The target is a SKP1-like protein from Asteraceae.

Target sequence: MSKKMLTFMSKDKQQFTIEEEFAVQSVTIRNMVEEDCASSVIPLPNVHSETLTLVIEYLNKQASVAENDLKKFVDEKQISTLLDLAKAASYLDIKGLMDLACEKLADLIKDMTVEELREIFQIENDFTPEEEQALRAEFPWAFEV

Starting minibinder: RRRRARRLWRELSPAFQEVVRQRARNLFDEDFDFDIDEALDNPDTPAGRLFNYLVFALLVARQ

Predicted starting complex, target first:
């Protein structure tokens, strides 16, 4: 059987090609292939080209590199990049990439303070003072420094 | 003695759980087919570990 190529189009309209064999690590894409719905350009409207480049790199590498080398794929990536990868992996249902990105994110944040986490993830405090008081009263151990 | 944020989720009232879900969805956009509740309920998975570590930050009231 000759190699079949699939074409993806990112949110910012860049096109990427990948062998079907590697692309079917995505359950979403696998379902399209099994239903014969992957013969034209596949739009990925929630994935920017920067992130899609990395997703395709992962899919290609997963097939050809050792497991320890695959963990290097997420080394030195910024937290924002890891979040984008996790979002794309969730959107495309790529379990290996989702696990890899989330494991690295978890390792990076496990010892951070609440202040560090809020700055990095840009989390706003929108609780009322009454809600905050209720949380602190109910779970005082969660607010210990 | 340390308490880990990874188990705070199950002790939250339904009202606070909904706040955590809404804030978690903001990280991943509403249109993603991601089951945040499944991740939060299963802290031994990589996604579960991540989101249970974030529960404290997602709940934070005042800085």

All structures and binding effects here are computed, not measured, and reflect a prediction of how well the two proteins fit together.

## Round 1: R23L + F32S

With R23L + F32S, the binder is predicted to bind more weakly. Binder R23 forms a salt bridge with target D126 and lies against F127, while binder F32 rests on target K87. Losing a charge pair and a ring could each hurt, but the variant cannot be placed reliably on the target. The starting design remains the template, the best design so far.

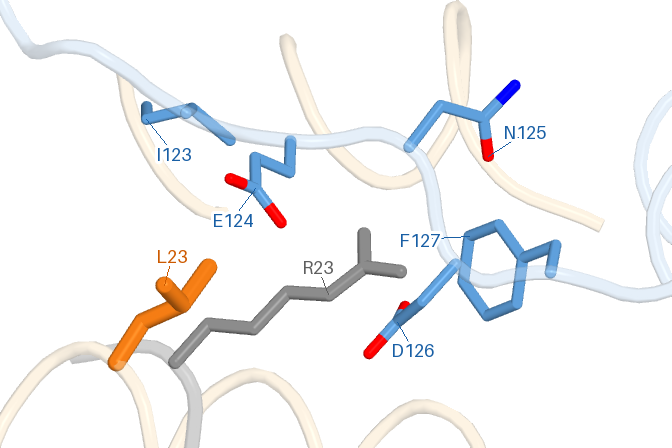
R23L overlaid on the template's pose near target D126 and F127, with the old side chain gray, the new one orange and target residues blue. The close-ups each come from a single predicted structure, whose polar contacts are dashed; the discussion ignores those that don't recur across predictions.

## Round 2: V60P

V60P is predicted to bind more tightly and becomes the template. In the binder's tail, valine touches target V114 and R118, whereas proline only grazes target F127. The contacts do not explain the gain, though proline may help by restricting the loop's backbone.

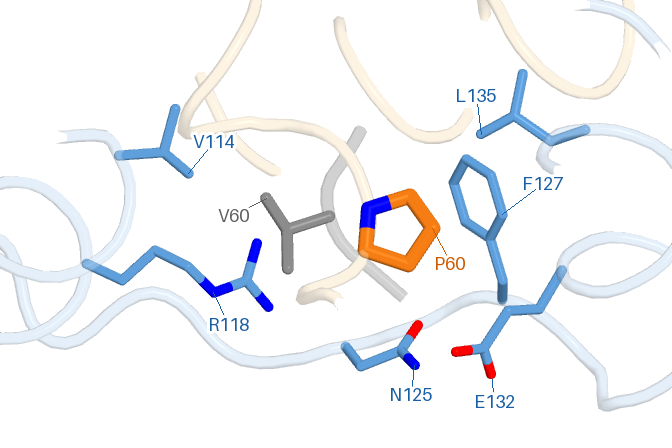
V60P among target V114, R118, F127 and L135.

## Round 3: P46A + P60D

The swaps P46A + P60D give a design predicted to bind far more weakly, and it is dropped. P46, in binder helix 4, nestles against target D99, C102 and E103. The variant has no dependable pose, so the cause could be that lost fit, the new charge at binder position 60, or a looser backbone without the two prolines.

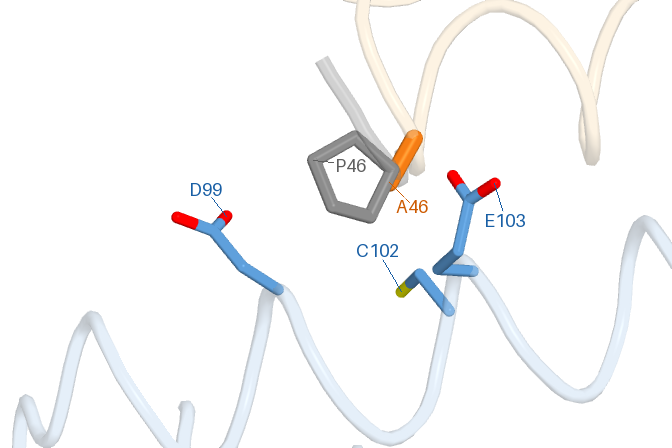
P46A beside target D99, C102 and E103.

## Round 4: R49H

R49H is predicted to bind more weakly, so arginine stays. From binder helix 4, it forms salt bridges with target E103 and D107 and leans on A106. Histidine, shorter and mostly uncharged, merely brushes A106, which suggests that this acidic patch needs a long, positive side chain.

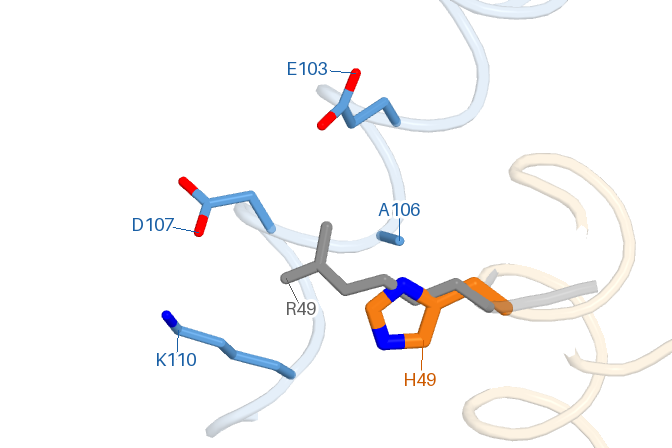
R49H with target E103, A106, D107 and K110.

## Round 5: F28D + Q63R

After F28D + Q63R, the binder is predicted to bind far more weakly, and the template stands. F28 in binder helix 2 covers target L83, while binder Q63 has no lasting partner. Putting a charge against leucine is the likelier problem, but the swaps are not tested separately and the new pose is uncertain.

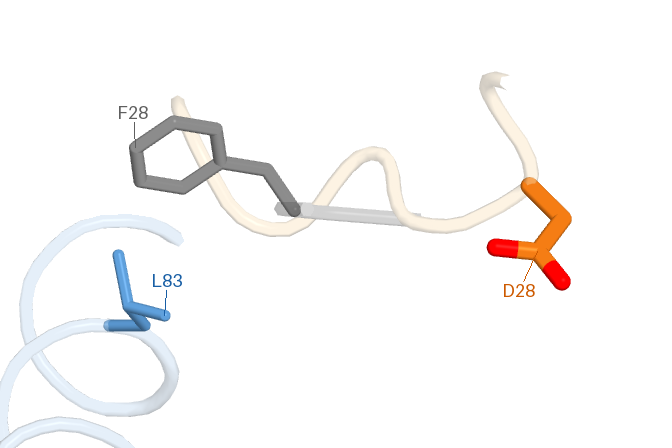
F28D overlaid on the template's pose beside target L83.

## Round 6: F16R + F56P

F16R + F56P is predicted to bind more tightly, and both swaps enter the template. In binder helix 2, F16 has no stable contact at this stage, whereas R16 forms a salt bridge with target E138. In helix 4, binder position 56 moves from target A142 to F143. Proline usually disturbs helices, but may be tolerated this near the end of one. Either swap could carry the gain.

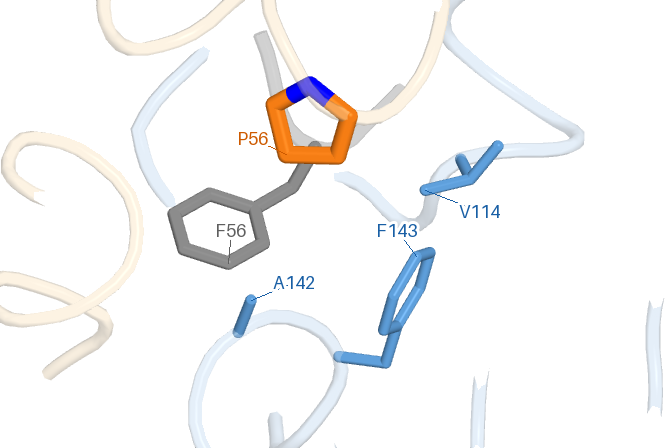
F56P near target V114, A142 and F143.

## Round 7: F32V

F32V leaves predicted binding about the same and is not kept. In this binder loop, phenylalanine and valine both sit against target S90, so the aromatic ring appears dispensable.

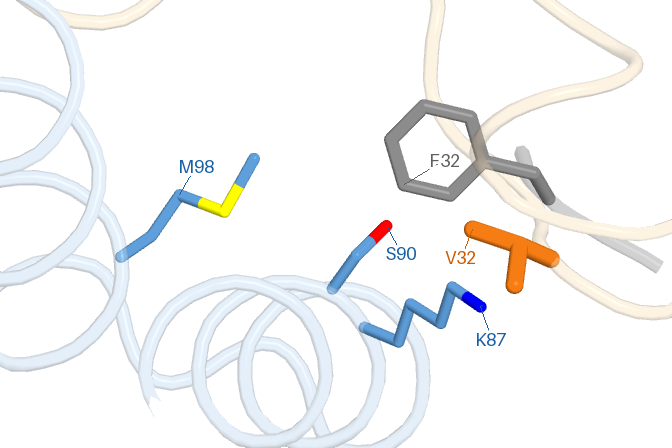
F32V with target K87, S90 and M98.

## Round 8: L50G + Y53I

A binder carrying L50G + Y53I is predicted to bind far more weakly and is set aside. L50 in binder helix 4 fits against target C102, L105, A106 and I109, a surface that glycine hardly reaches. Binder I53 retains tyrosine's target partners, A106, I109 and K110. Suspicion therefore falls on glycine, which removes hydrophobic bulk and favors helices poorly, although Y53I may contribute.

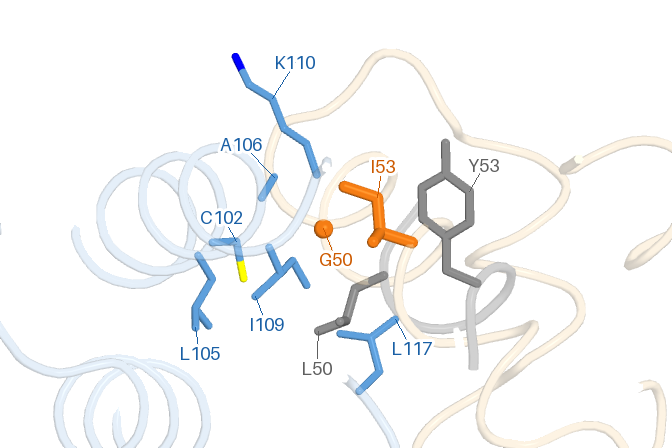
L50G + Y53I against target C102, L105, A106, I109 and K110.

## Round 9: E30D + D37E

Predicted binding is essentially unchanged by E30D + D37E, so the template stays. Both swaps preserve a negative charge, one in a binder loop and one in helix 3, and neither position holds on to the target before or after.

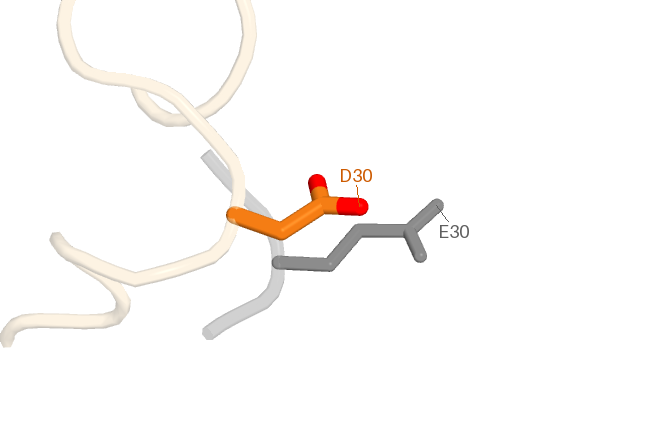
E30D, with no target residue near enough to show.

## Round 10: L12H + A57V

L12H + A57V is predicted to bind more weakly, and neither swap is retained. Binder loop residue L12 touches target F139, a contact histidine loses. In helix 4, binder V57 reaches target V114 and R118 as well as alanine's partner, L117. The bridge from binder R16 to target E138 also disappears. Lost hydrophobic contact or crowding by valine could be responsible.

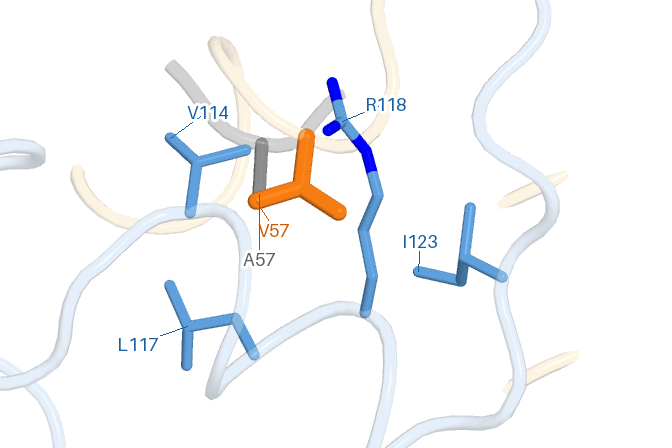
A57V among target V114, L117, R118 and I123.

## Round 11: L8M + A61D

With L8M + A61D, the design is predicted to bind about as tightly as the template, which it does not replace. In binder helix 1, M8 keeps target F139 and W141 but loses A142. Binder position 61 leaves target D126 and F127 and brings its new charge near the similarly charged E115. A new backbone hydrogen bond from binder L59 to target R118 may offset these costs.

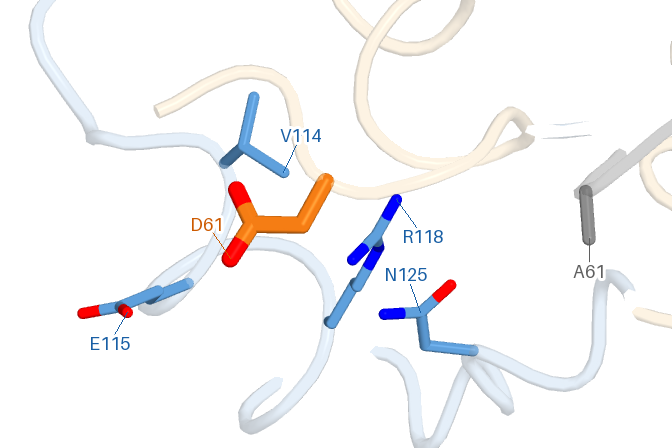
A61D near target V114, E115, R118 and N125, with the template overlaid on the new pose.

## Round 12: P56E + L59M

The pair P56E + L59M is predicted to bind more weakly and is discarded. Binder position 56 trades target F143 for V114, while position 59 stays on target L135. That shift hints that the proline swap matters more, without isolating it.

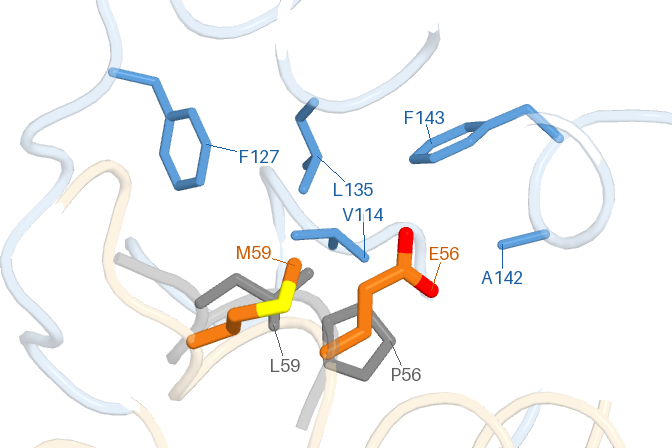
P56E + L59M with target V114, F127, L135 and F143.

## Round 13: R16E + D29G

R16E + D29G yields a binder predicted to bind more tightly, which becomes the template. Binder position 16 gives up its salt bridge with target E138, so that bridge appears unnecessary. Binder loop position 29 only skims target K87 in either form. Elsewhere, binder D31 gains contact with target Y91, and binder A61 gains a backbone hydrogen bond to target D126. Glycine might let its loop settle more comfortably, but neither swap can be credited alone.

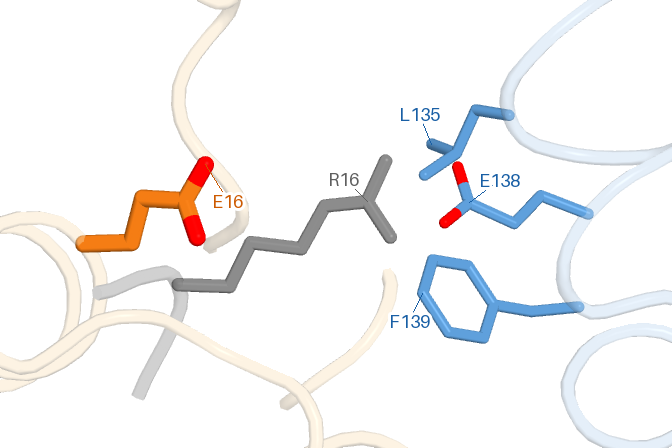
R16E near target L135, E138 and F139.

## Round 14: F32L

F32L makes no appreciable difference to predicted binding, and phenylalanine is retained. Binder position 32 now hydrogen-bonds to target S90 through its backbone, which leucine does too. As with valine, a smaller hydrophobic side chain seems sufficient.

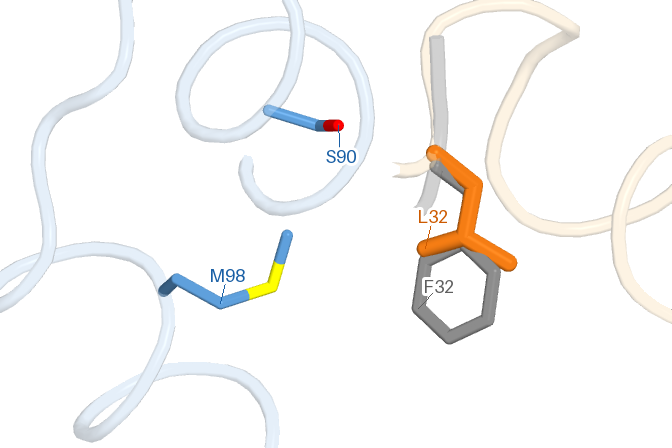
F32L beside target S90 and M98.

## Round 15: D31P + L54H

The D31P + L54H variant is predicted to bind far more weakly and goes no further. Binder P31 keeps target Y91 and adds target N46, but loses the backbone hydrogen bond to S90. In helix 4, binder H54 meets the same target residues as leucine, I109 and F121. A polar ring probably suits that oily surface poorly, though the loop change may also cost something.

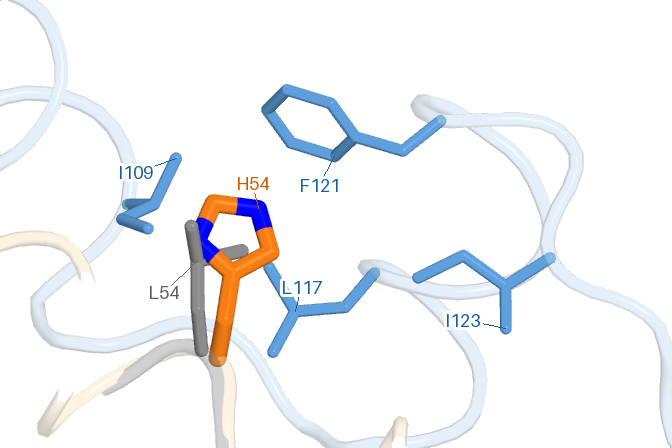
L54H among target I109, L117, F121 and I123.

## Round 16: A61Y

A61Y is predicted to bind more weakly, so alanine remains. Tyrosine preserves this tail position's contacts with target D126 and F127 and adds packing and a hydrogen bond with E131. However, binder P56 loses target F143, suggesting that making room for the ring disturbs the fit nearby.

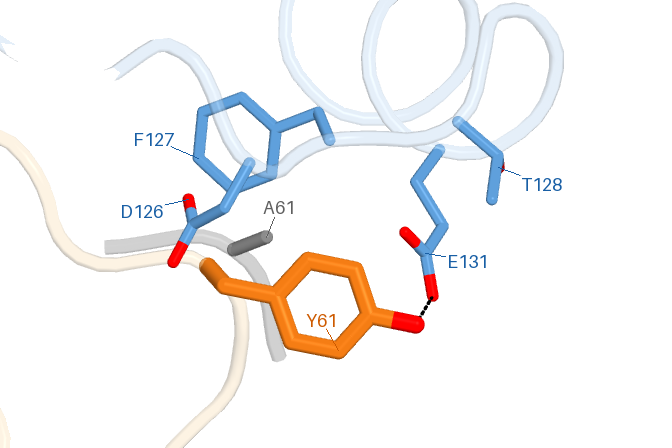
A61Y with target D126, F127, T128 and E131.

## What this target wants from a binder

The best design overall comes from round 13. It differs from the start by F16E + D29G + F56P + V60P and is predicted to bind far more tightly, with a confidently modelled interface.

Final sequence: RRRRARRLWRELSPAEQEVVRQRARNLFGEDFDFDIDEALDNPDTPAGRLFNYLVPALLPARQ

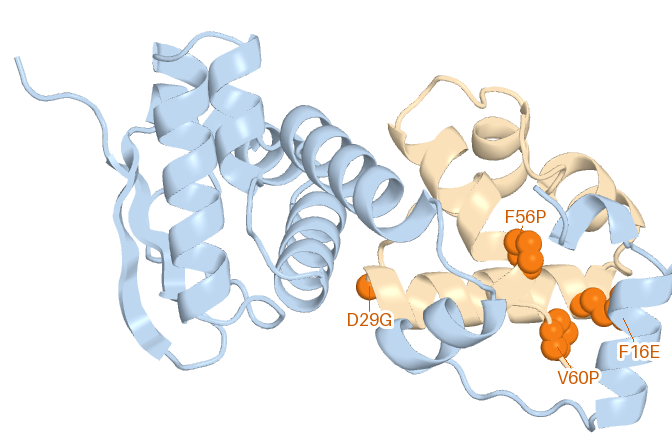
The final complex, with the target pale blue, the binder pale orange and side chains that differ from the start as orange spheres.

The predictions favor a hydrophobic face on binder helix 4. Its P46, L50, Y53 and L54 follow the target helix from D99 to K110 and reach F121, while binder A57 and L58 meet target L117 and I123. Beside this face, binder position 49 favors a long, positive side chain for target E103 and D107, a preference supported by a single swap.

Around that core, binder L8 lies on target F139 and W141, binder F28 covers target L83 and A86, and binder R23 pairs with target D126. Toward the binder's tail, the predictions favor proline at 60, possibly proline at 56, and alanine over tyrosine at 61. Binder position 32 accepts phenylalanine, valine or leucine.

The changes to avoid appear to be stripping the side chain from binder position 50 or making 28 or 54 polar, although each warning rests on paired swaps. Extra contacts alone do not ensure tighter predicted binding.